Side-chain replacements in a minibinder against a Pectobacterium type IV pilus protein

The surface covered on this Pectobacterium type IV pilus protein was largely hydrophobic. It combined aromatic and aliphatic side chains from helices and loops with a few charges and exposed backbone groups available for hydrogen bonding.

Target sequence: MANMLLLITAILLAYFPGNSVAQGKSPAKYTVQPWVACINAASVKYFIDTLLIEAVMEQESSFNPHAVNRSNSDGSADYGLMMVNSGNIPKLIREGIISTEQDLLDKPCLNIQIGTRLLASHFQVCGITWNCLGSYNAGFGDKRHRLRENYADIIWKRYERLLRERRGIVLK

Starting 64-residue minibinder: KMTNEELLEEIKDRINSGDPKAKDALLKLMMVIDPEELLGIDSLDVTLDDLFNDDFDQFAAVNQ

Here is the predicted structure of the unmutated complex.
């Protein structure tokens, strides 16, 4: 009896990570590991370093490929690993990159490619700066400079940790 | 010509001394180093002045 219960419990924990998507912290279920190859591919294509892509992905979705935000004040939604904003969907459909918004959830590596391309395009607009990075979250509006700075500070903290953990680069 | 390691050490020193452009310079350096390491390319013609320049273009630095 006890041995069979322990085996069933272990199997359930191993095979059903994230049973409740809306749960709080879900340790080990959502990690970067499944996405490393796709992050590398996006990095070489758009010349965005892998640790920046990872830092943004962690902040946006906590590595949950099914993450969705429908609470934006302008009525837009955000989808998947890189939280691609729904304002991008008409252009992505015209370009033949996606068929519907569901592709942003069903195709996690495509989501990474799209999000990384958007990040690179933002840097082309306002330069390779931490302030410009904030536009990934807050857009380019004149009244959003504080929001851009706040987002950049959050990503900087994640990026600094990743530099230390993955590259042995200690800034202090 | 500075190596990537020498560039990184100079940028770290400037971050620690509070240079407001040094975090941006780090970002620019890593945007070149990381993709190039994945492609197996050893050397880049990137200078400290390039990294502290607002006109930096990561595609131009790689395609030289």
């Amino acid at each position: 009896m006890a041995n069979m219960l322990l085996l069933i419990t272990a199997i359930l924990l191993a095979y059903f990570p994230g049973n409740s998507v809306a749960q709080g912290k879900s340790p080990a279920k959502y990690t970067v590991q499944p996405w490393v190859a796709c992050i590398n591919a996006a990095s070489v294509k758009y010349f965005i370093d892998t640790l920046l892509i990872e830092a943004v992905m962690e902040q946006e979705s906590s590595f949950n490929p099914h993450a969705v935000n429908r609470s934006n004040s302008d009525g837009s939604a955000d989808y998947g690993l890189m939280m691609v904003n729904s304002g991008n969907i008409p252009k992505l459909i015209r370009e033949g990159i996606i068929s519907t918004e569901q592709d942003l959830l069903d195709k996690p590596c495509l989501n990474i490619q799209i999000g990384t391309r958007l990040l690179a395009s933002h840097f082309q607009v306002c330069g390779i700066t931490w302030n410009c990075l904030g536009s990934y979250n807050a857009g380019f509006g004149d009244k959003r400079h504080r929001l851009r700075e706040n987002y950049a500070d959050i990503i900087w903290k994640r990026y600094e940790r990743l530099l230390r953990e993955r590259r042995g680069i200690v800034l202090k | 010509k500075m190596t990537n390691e020498e560039l990184l050490e100079e940028i770290k020193d400037r971050i620690n001394s509070g240079d407001p452009k040094a975090k941006d310079a780090l970002l620019k350096l890593m945007m070149v180093i990381d993709p190039e390491e994945l492609l197996g390319i050893d050397s880049l013609d990137v200078t400290l002045d390039d990294l502290f320049n607002d006109d930096f273009d990561q595609f131009a630095a790689v395609n030289q």

The binder's second helix ran from target Trp130 and Trp156, past Ile128 and Asp49, to Val44. Its first helix lay against the target's tail, Ile169 to Lys172, and its fourth against target Phe47 and Ile128. All structures and binding changes were predicted by computation, and none was checked by measurement. Each step was made on, and compared with, the working design, meaning the best variant up to that point.

1. Lys28Arg+Gln58Ile rendered the binder more potent in predicted binding. Both positions kept their contact with target Ile128, and Arg28 added a hydrogen bond to its backbone. Arginine's extra donors and isoleucine's nonpolar surface could each suit this hydrophobic loop residue, but their contributions were not separated. The pair entered the working design.

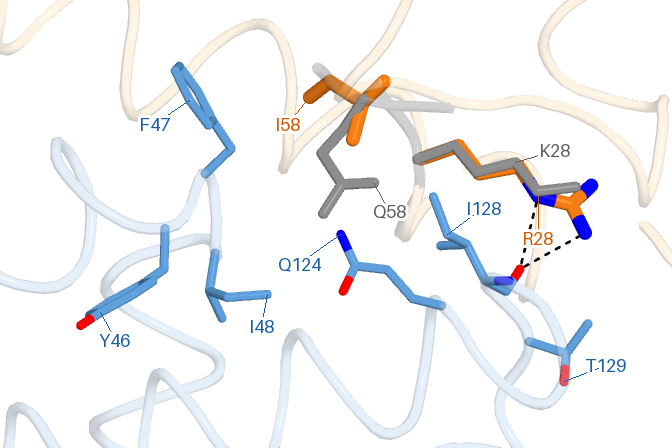
Lys28Arg+Gln58Ile near target Phe47 and Ile128, with old side chains gray, new ones orange and target residues blue. Here and below, any dashes link polar atoms that lie close in one sampled model; the text goes by what most predictions agree on, which may be fewer bonds.

2. For Asn16Trp, the computed verdict was an equivalent binder. In the first helix, Asn16 had touched target Lys172 and hydrogen-bonded to its backbone. Tryptophan kept only the packing, suggesting that the bond was dispensable or that the ring made up for it. Asn16 stayed.

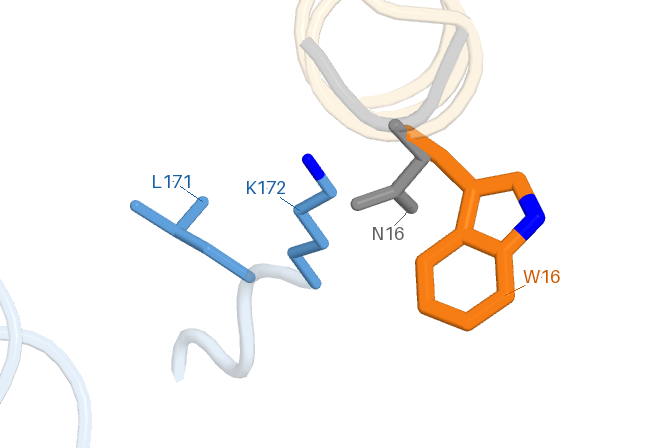
Asn16Trp beside target Leu171 and Lys172.

3. Upon Asp34Trp, the complex was predicted to form about as readily. Asp34, in the second helix, had made hydrogen bonds to target Thr50 and a salt bridge to Arg167, but sat near the target's negative Asp49. Tryptophan simply rested against Asp49 and Thr50. Relief of repulsion may have balanced the lost bonds, and the replacement was not kept.

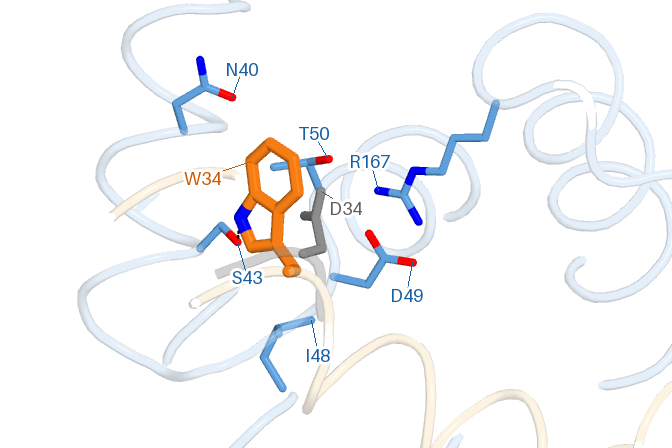
Asp34Trp among target Asp49, Thr50 and Arg167.

4. Swapping in Leu8Tyr+Lys12Val gave a weaker predicted binder. These first-helix positions still touched target Ile169 and Leu171, respectively, but valine could not supply lysine's hydrogen bond to the backbone of target Val170. That loss or the larger ring at position 8 may have been responsible. Both replacements were dropped.

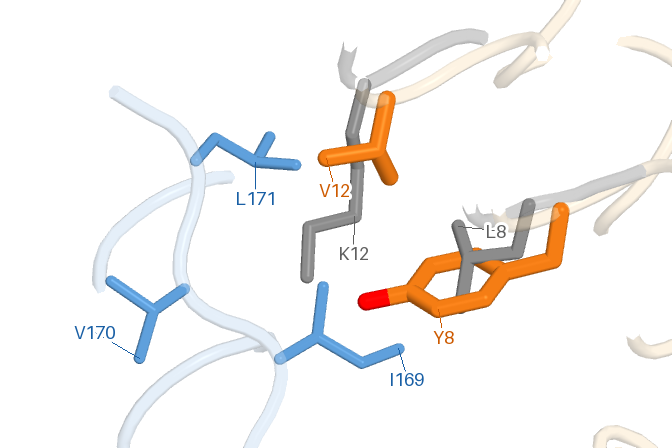
Leu8Tyr+Lys12Val along target Ile169, Val170 and Leu171.

5. Asp34Ala+Leu44Pro+Phe59Glu raised the binder's predicted potency. Ala34 gave up aspartate's polar bonds, escaped the like charge of target Asp49 and only grazed Ser43. Binder loop position 44 had no lasting target contact before or after, while position 59, in the fourth helix, moved from target Ala120 and Gln124 to Phe47. Charge relief was one possible explanation, though this step could not apportion credit. All three were carried forward.

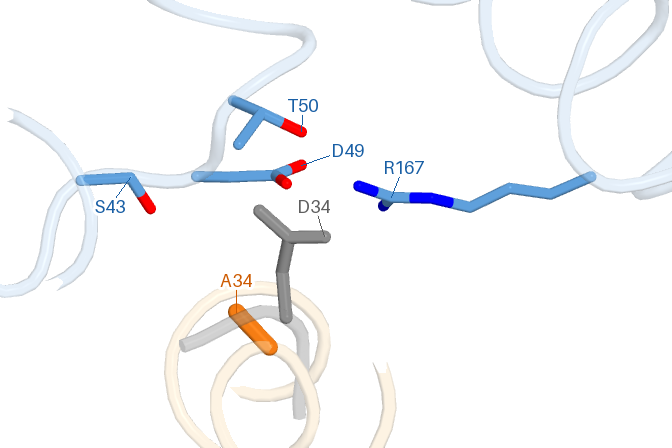
Asp34Ala near target Ser43, Asp49, Thr50 and Arg167.

6. The Leu8Phe variant was computed to be a greatly impaired binder. Leucine had rested on target Ile169, whereas phenylalanine reached Trp156, Tyr159, Leu163 and Leu171 in a shifted pose. Binder Lys12 and Asn16 lost their original hydrogen bonds to the target's tail. Despite new contacts, the ring apparently displaced the first helix from a better position. Leu8 was retained.

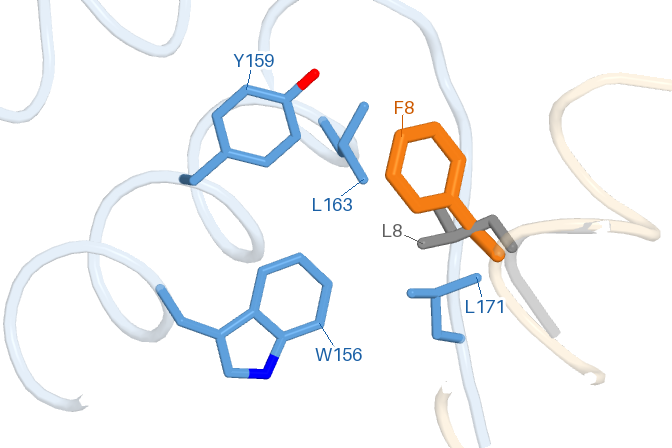
Leu8Phe near target Trp156, Tyr159, Leu163 and Leu171, with the old binder laid onto the new pose.

7. With Leu26Trp+Arg28Trp, the modelled complex formed far less readily. Trp26, in the second helix, left target Trp156 and hydrogen-bonded to Tyr159, while Trp28 touched target Ile128 without arginine's bond to its backbone. The binder also shifted on the surface. Either bulky ring could have disturbed the fit, and neither was kept.

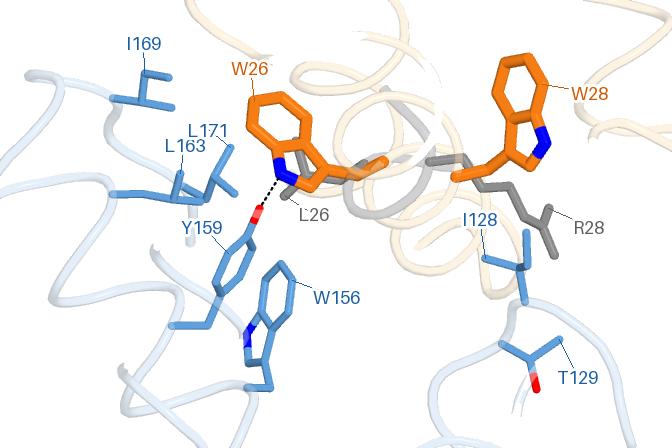
Leu26Trp+Arg28Trp with target Ile128, Trp156, Tyr159 and Leu171.

8. Introducing Ala34Asp left the binder weaker in the prediction. Aspartate recovered its hydrogen bonds to target Thr50 and its salt bridge to Arg167, but again approached Asp49. This reversal isolated one part of step 5 and supported keeping alanine. Repulsion and the cost of stripping water from a carboxylate probably outweighed the attractive bonds.

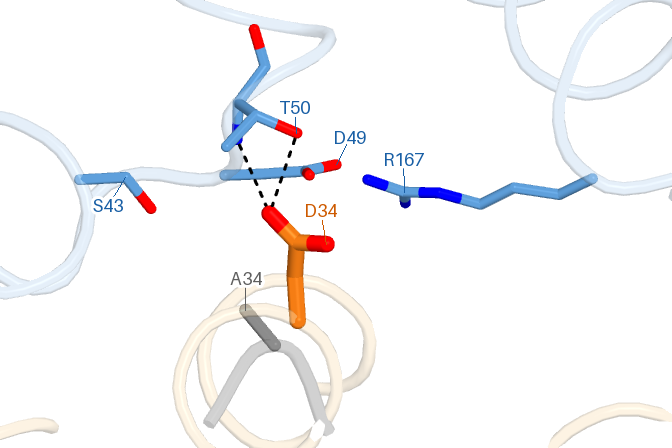
Ala34Asp beside target Asp49, Thr50 and Arg167.

9. Asn16Asp+Leu27Met+Met31Tyr rendered the binder far less potent in predicted binding. Asp16 scarcely reached target Lys172. In the middle of the second helix, Met27 lost leucine's contacts with target Leu52, Trp130 and Tyr159 while gaining others, and Tyr31 lost methionine's contacts with target Ile48 and Phe123. The pose moved, perhaps because the central hydrophobic fit had changed. The set was discarded.

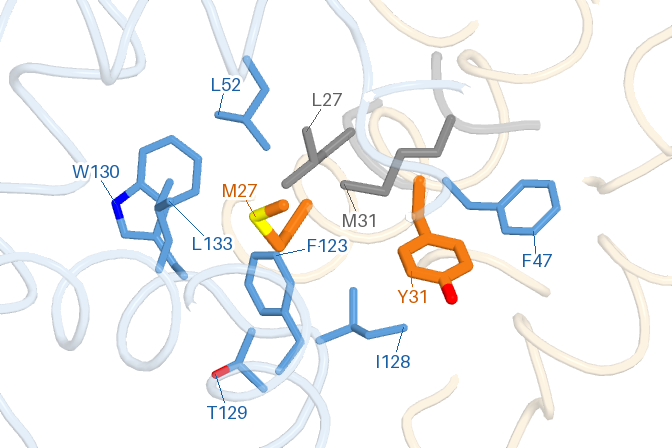
Leu27Met+Met31Tyr among target Leu52, Phe123, Ile128 and Trp130.

10. For Pro35Met, the predicted verdict was an improved binder. Proline had made no consistent target contact in the working design, whereas methionine lay against target Ser43, Val44 and Phe47. Its flexible nonpolar chain probably filled this patch, and removing proline may also have steadied the second helix. Met35 joined the working design.

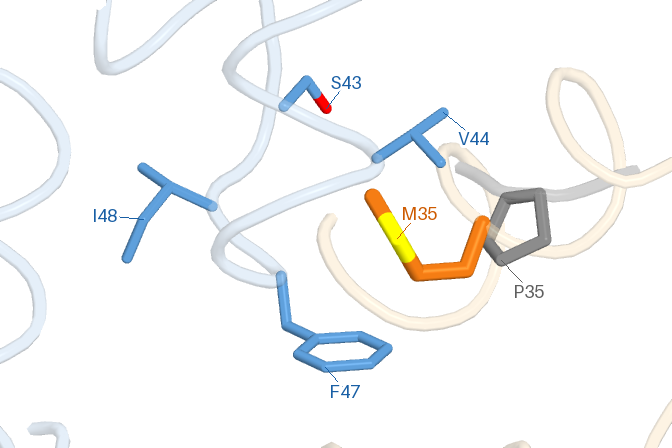
Pro35Met beside target Ser43, Val44 and Phe47.

11. Upon Leu26Phe+Leu27Trp, the complex was expected to form much less readily. Both rings touched more of the target than the leucines had, and Trp27 hydrogen-bonded to target Asp49. However, binder Leu8, Asn16 and Met30 lost contacts with target Ile169, Leu171 and Arg167, respectively. Added bulk at the center seemed to compromise the fit elsewhere, so both leucines stayed.

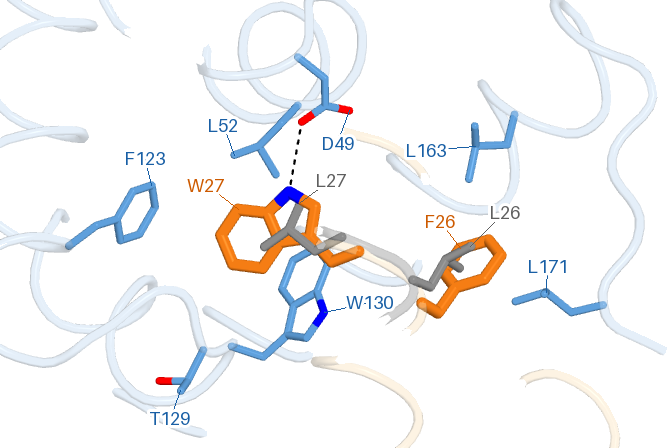
Leu26Phe+Leu27Trp with target Asp49, Phe123, Trp130 and Leu163.

12. With Arg28Trp swapped in alone, the binder ended up far weaker in the model. Contact with target Ile128 survived, but the hydrogen bond to its backbone vanished and the pose changed. Tryptophan apparently could not reproduce arginine's anchoring geometry. This replacement might therefore have sufficed to explain step 7, leaving the effect of Leu26Trp unresolved. Arg28 was retained.

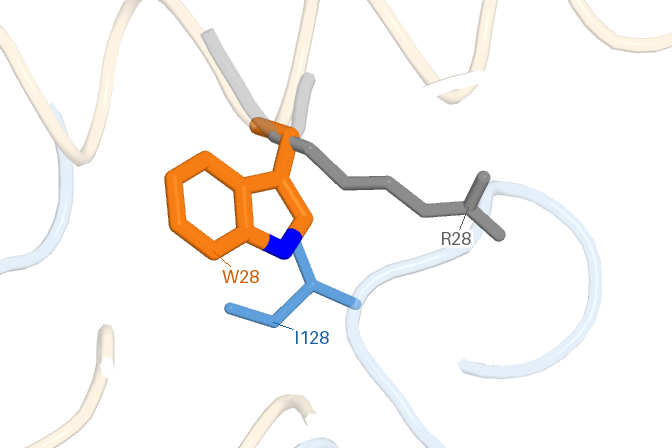
Arg28Trp beside target Ile128, with the old binder laid onto the new pose.

13. Met35Phe lowered the binder's predicted potency. Phenylalanine still met target Ser43 and Phe47 but missed Val44, and neighboring binder Ala34 lost contact with target Asp49. A rigid ring probably followed this surface less closely than methionine, which remained in place.

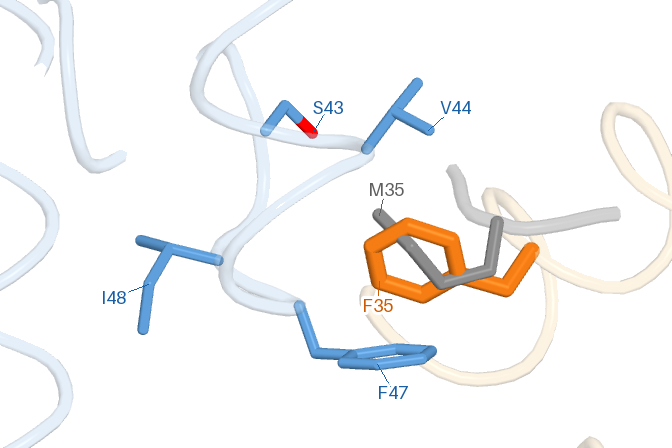
Met35Phe near target Ser43, Val44 and Phe47.

14. The Asn53Ser variant was computed to be an equivalent binder. Neither side chain at this binder loop position made lasting contact with the target, consistent with the small effect of exchanging one polar residue for another. The working design was unchanged.

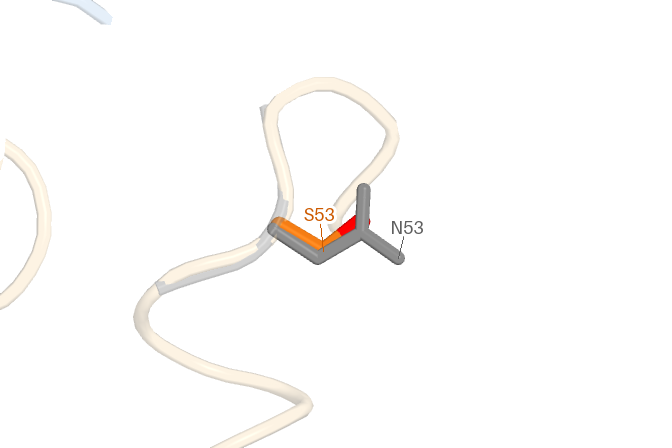
Asn53Ser, with no target residue close enough to be drawn.

15. After Glu37Phe+Glu59Asp, the modelled complex formed about as readily. Position 37, in the second helix, traded a salt bridge with target Arg167 for packing against target Ile8 and Leu12. Asp59 preserved glutamate's charge and its contact with target Phe47. The new packing may have offset the lost bridge, and the pair was not adopted.

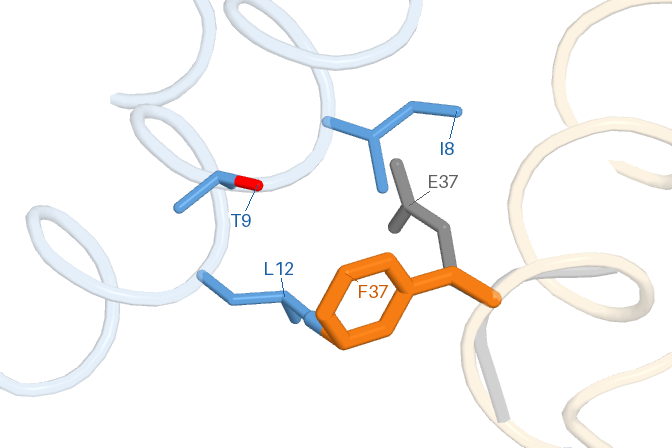
Glu37Phe near target Ile8, Thr9 and Leu12, with the old binder laid onto the new pose.

16. Swapping in Arg28Phe+Met30Tyr+Met31Ile produced a much weaker predicted binder. Phe28 lacked the hydrogen bond to target Ile128. Tyr30 exchanged target Tyr159 and Ile169 for Asp49, and the shorter, branched Ile31 exchanged target Ile48, Asp49 and Phe123 for Phe47. Any of these second-helix changes could have contributed, and none was kept.

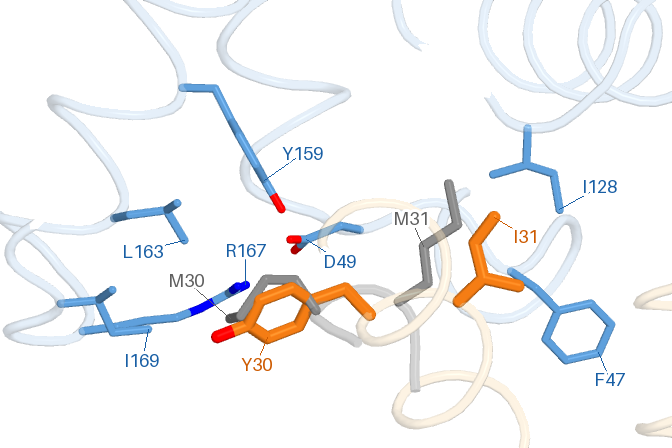
Met30Tyr+Met31Ile among target Phe47, Asp49, Ile128, Tyr159 and Leu163.

17. Asp24Gly+Phe56Gln rendered the binder far less potent in the prediction. Asp24 had touched target Thr129 and hydrogen-bonded to the backbone of Trp130, which glycine merely brushed. Binder loop position 56 lost a marginal contact with target Ile128. The missing bond and glycine's tendency to loosen helices offered a likely explanation, although Phe56Gln may also have mattered. Both were rejected.

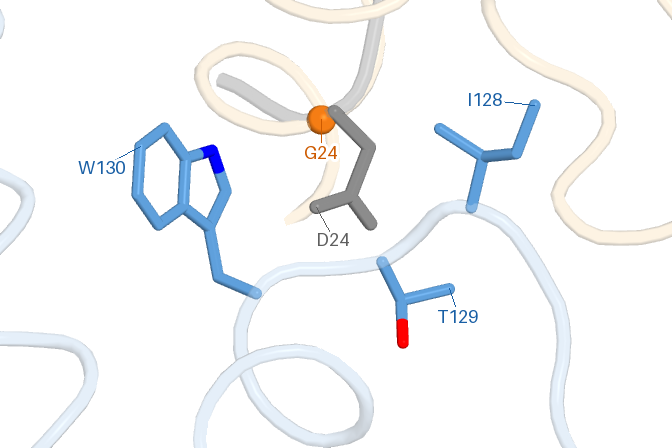
Asp24Gly beside target Ile128, Thr129 and Trp130.

The best design overall was the one from step 10, carrying Lys28Arg+Asp34Ala+Pro35Met+Leu44Pro+Gln58Ile+Phe59Glu. It was predicted to bind far better than the starting design, and its interface was modelled with confidence.

Final sequence: KMTNEELLEEIKDRINSGDPKAKDALLRLMMVIAMEELLGIDSPDVTLDDLFNDDFDIEAAVNQ

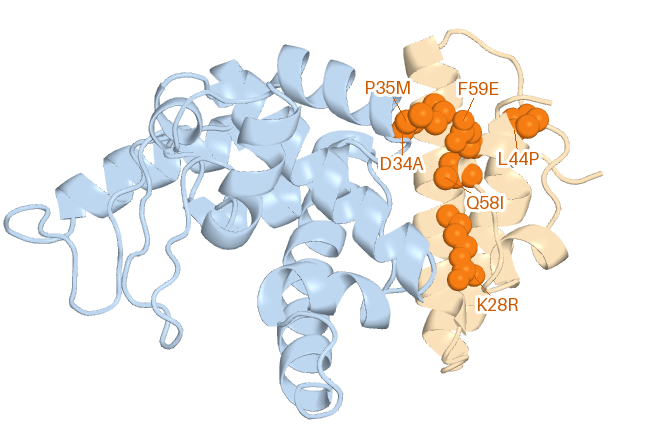
The whole final complex, with the target pale blue, the binder pale orange and side chains that differ from the start shown as orange spheres.

Against this target, the predictions favored an interface carried by aliphatic side chains on the second helix. Binder Leu26 and Leu27 covered the region around target Trp156 and Trp130, while Met30 and Met31 reached target Tyr159, Leu163, Ile48 and Phe123. These four were varied only in combinations. Single replacements gave firmer support for flexible methionine at binder position 35, against target Val44 and Phe47, and for small, neutral alanine at position 34, beside target Asp49.

Around this core, the favored design used polar side chains to hold the target's backbone: binder Asp24 at target Trp130, Arg28 at target Ile128 and Lys12 at target Val170. Binder Leu8 and Ile58 added nonpolar packing on the flanks, while positions 16, 37, 53 and 59 each tolerated at least one alternative. The predictions argued against a negative charge at binder position 34, against aromatic rings at 8, 28 and 35, and, less conclusively, against rings at 26, 27, 30 and 31 or glycine at 24. They favored side chains that fitted the existing pose over larger ones that merely touched more of the target.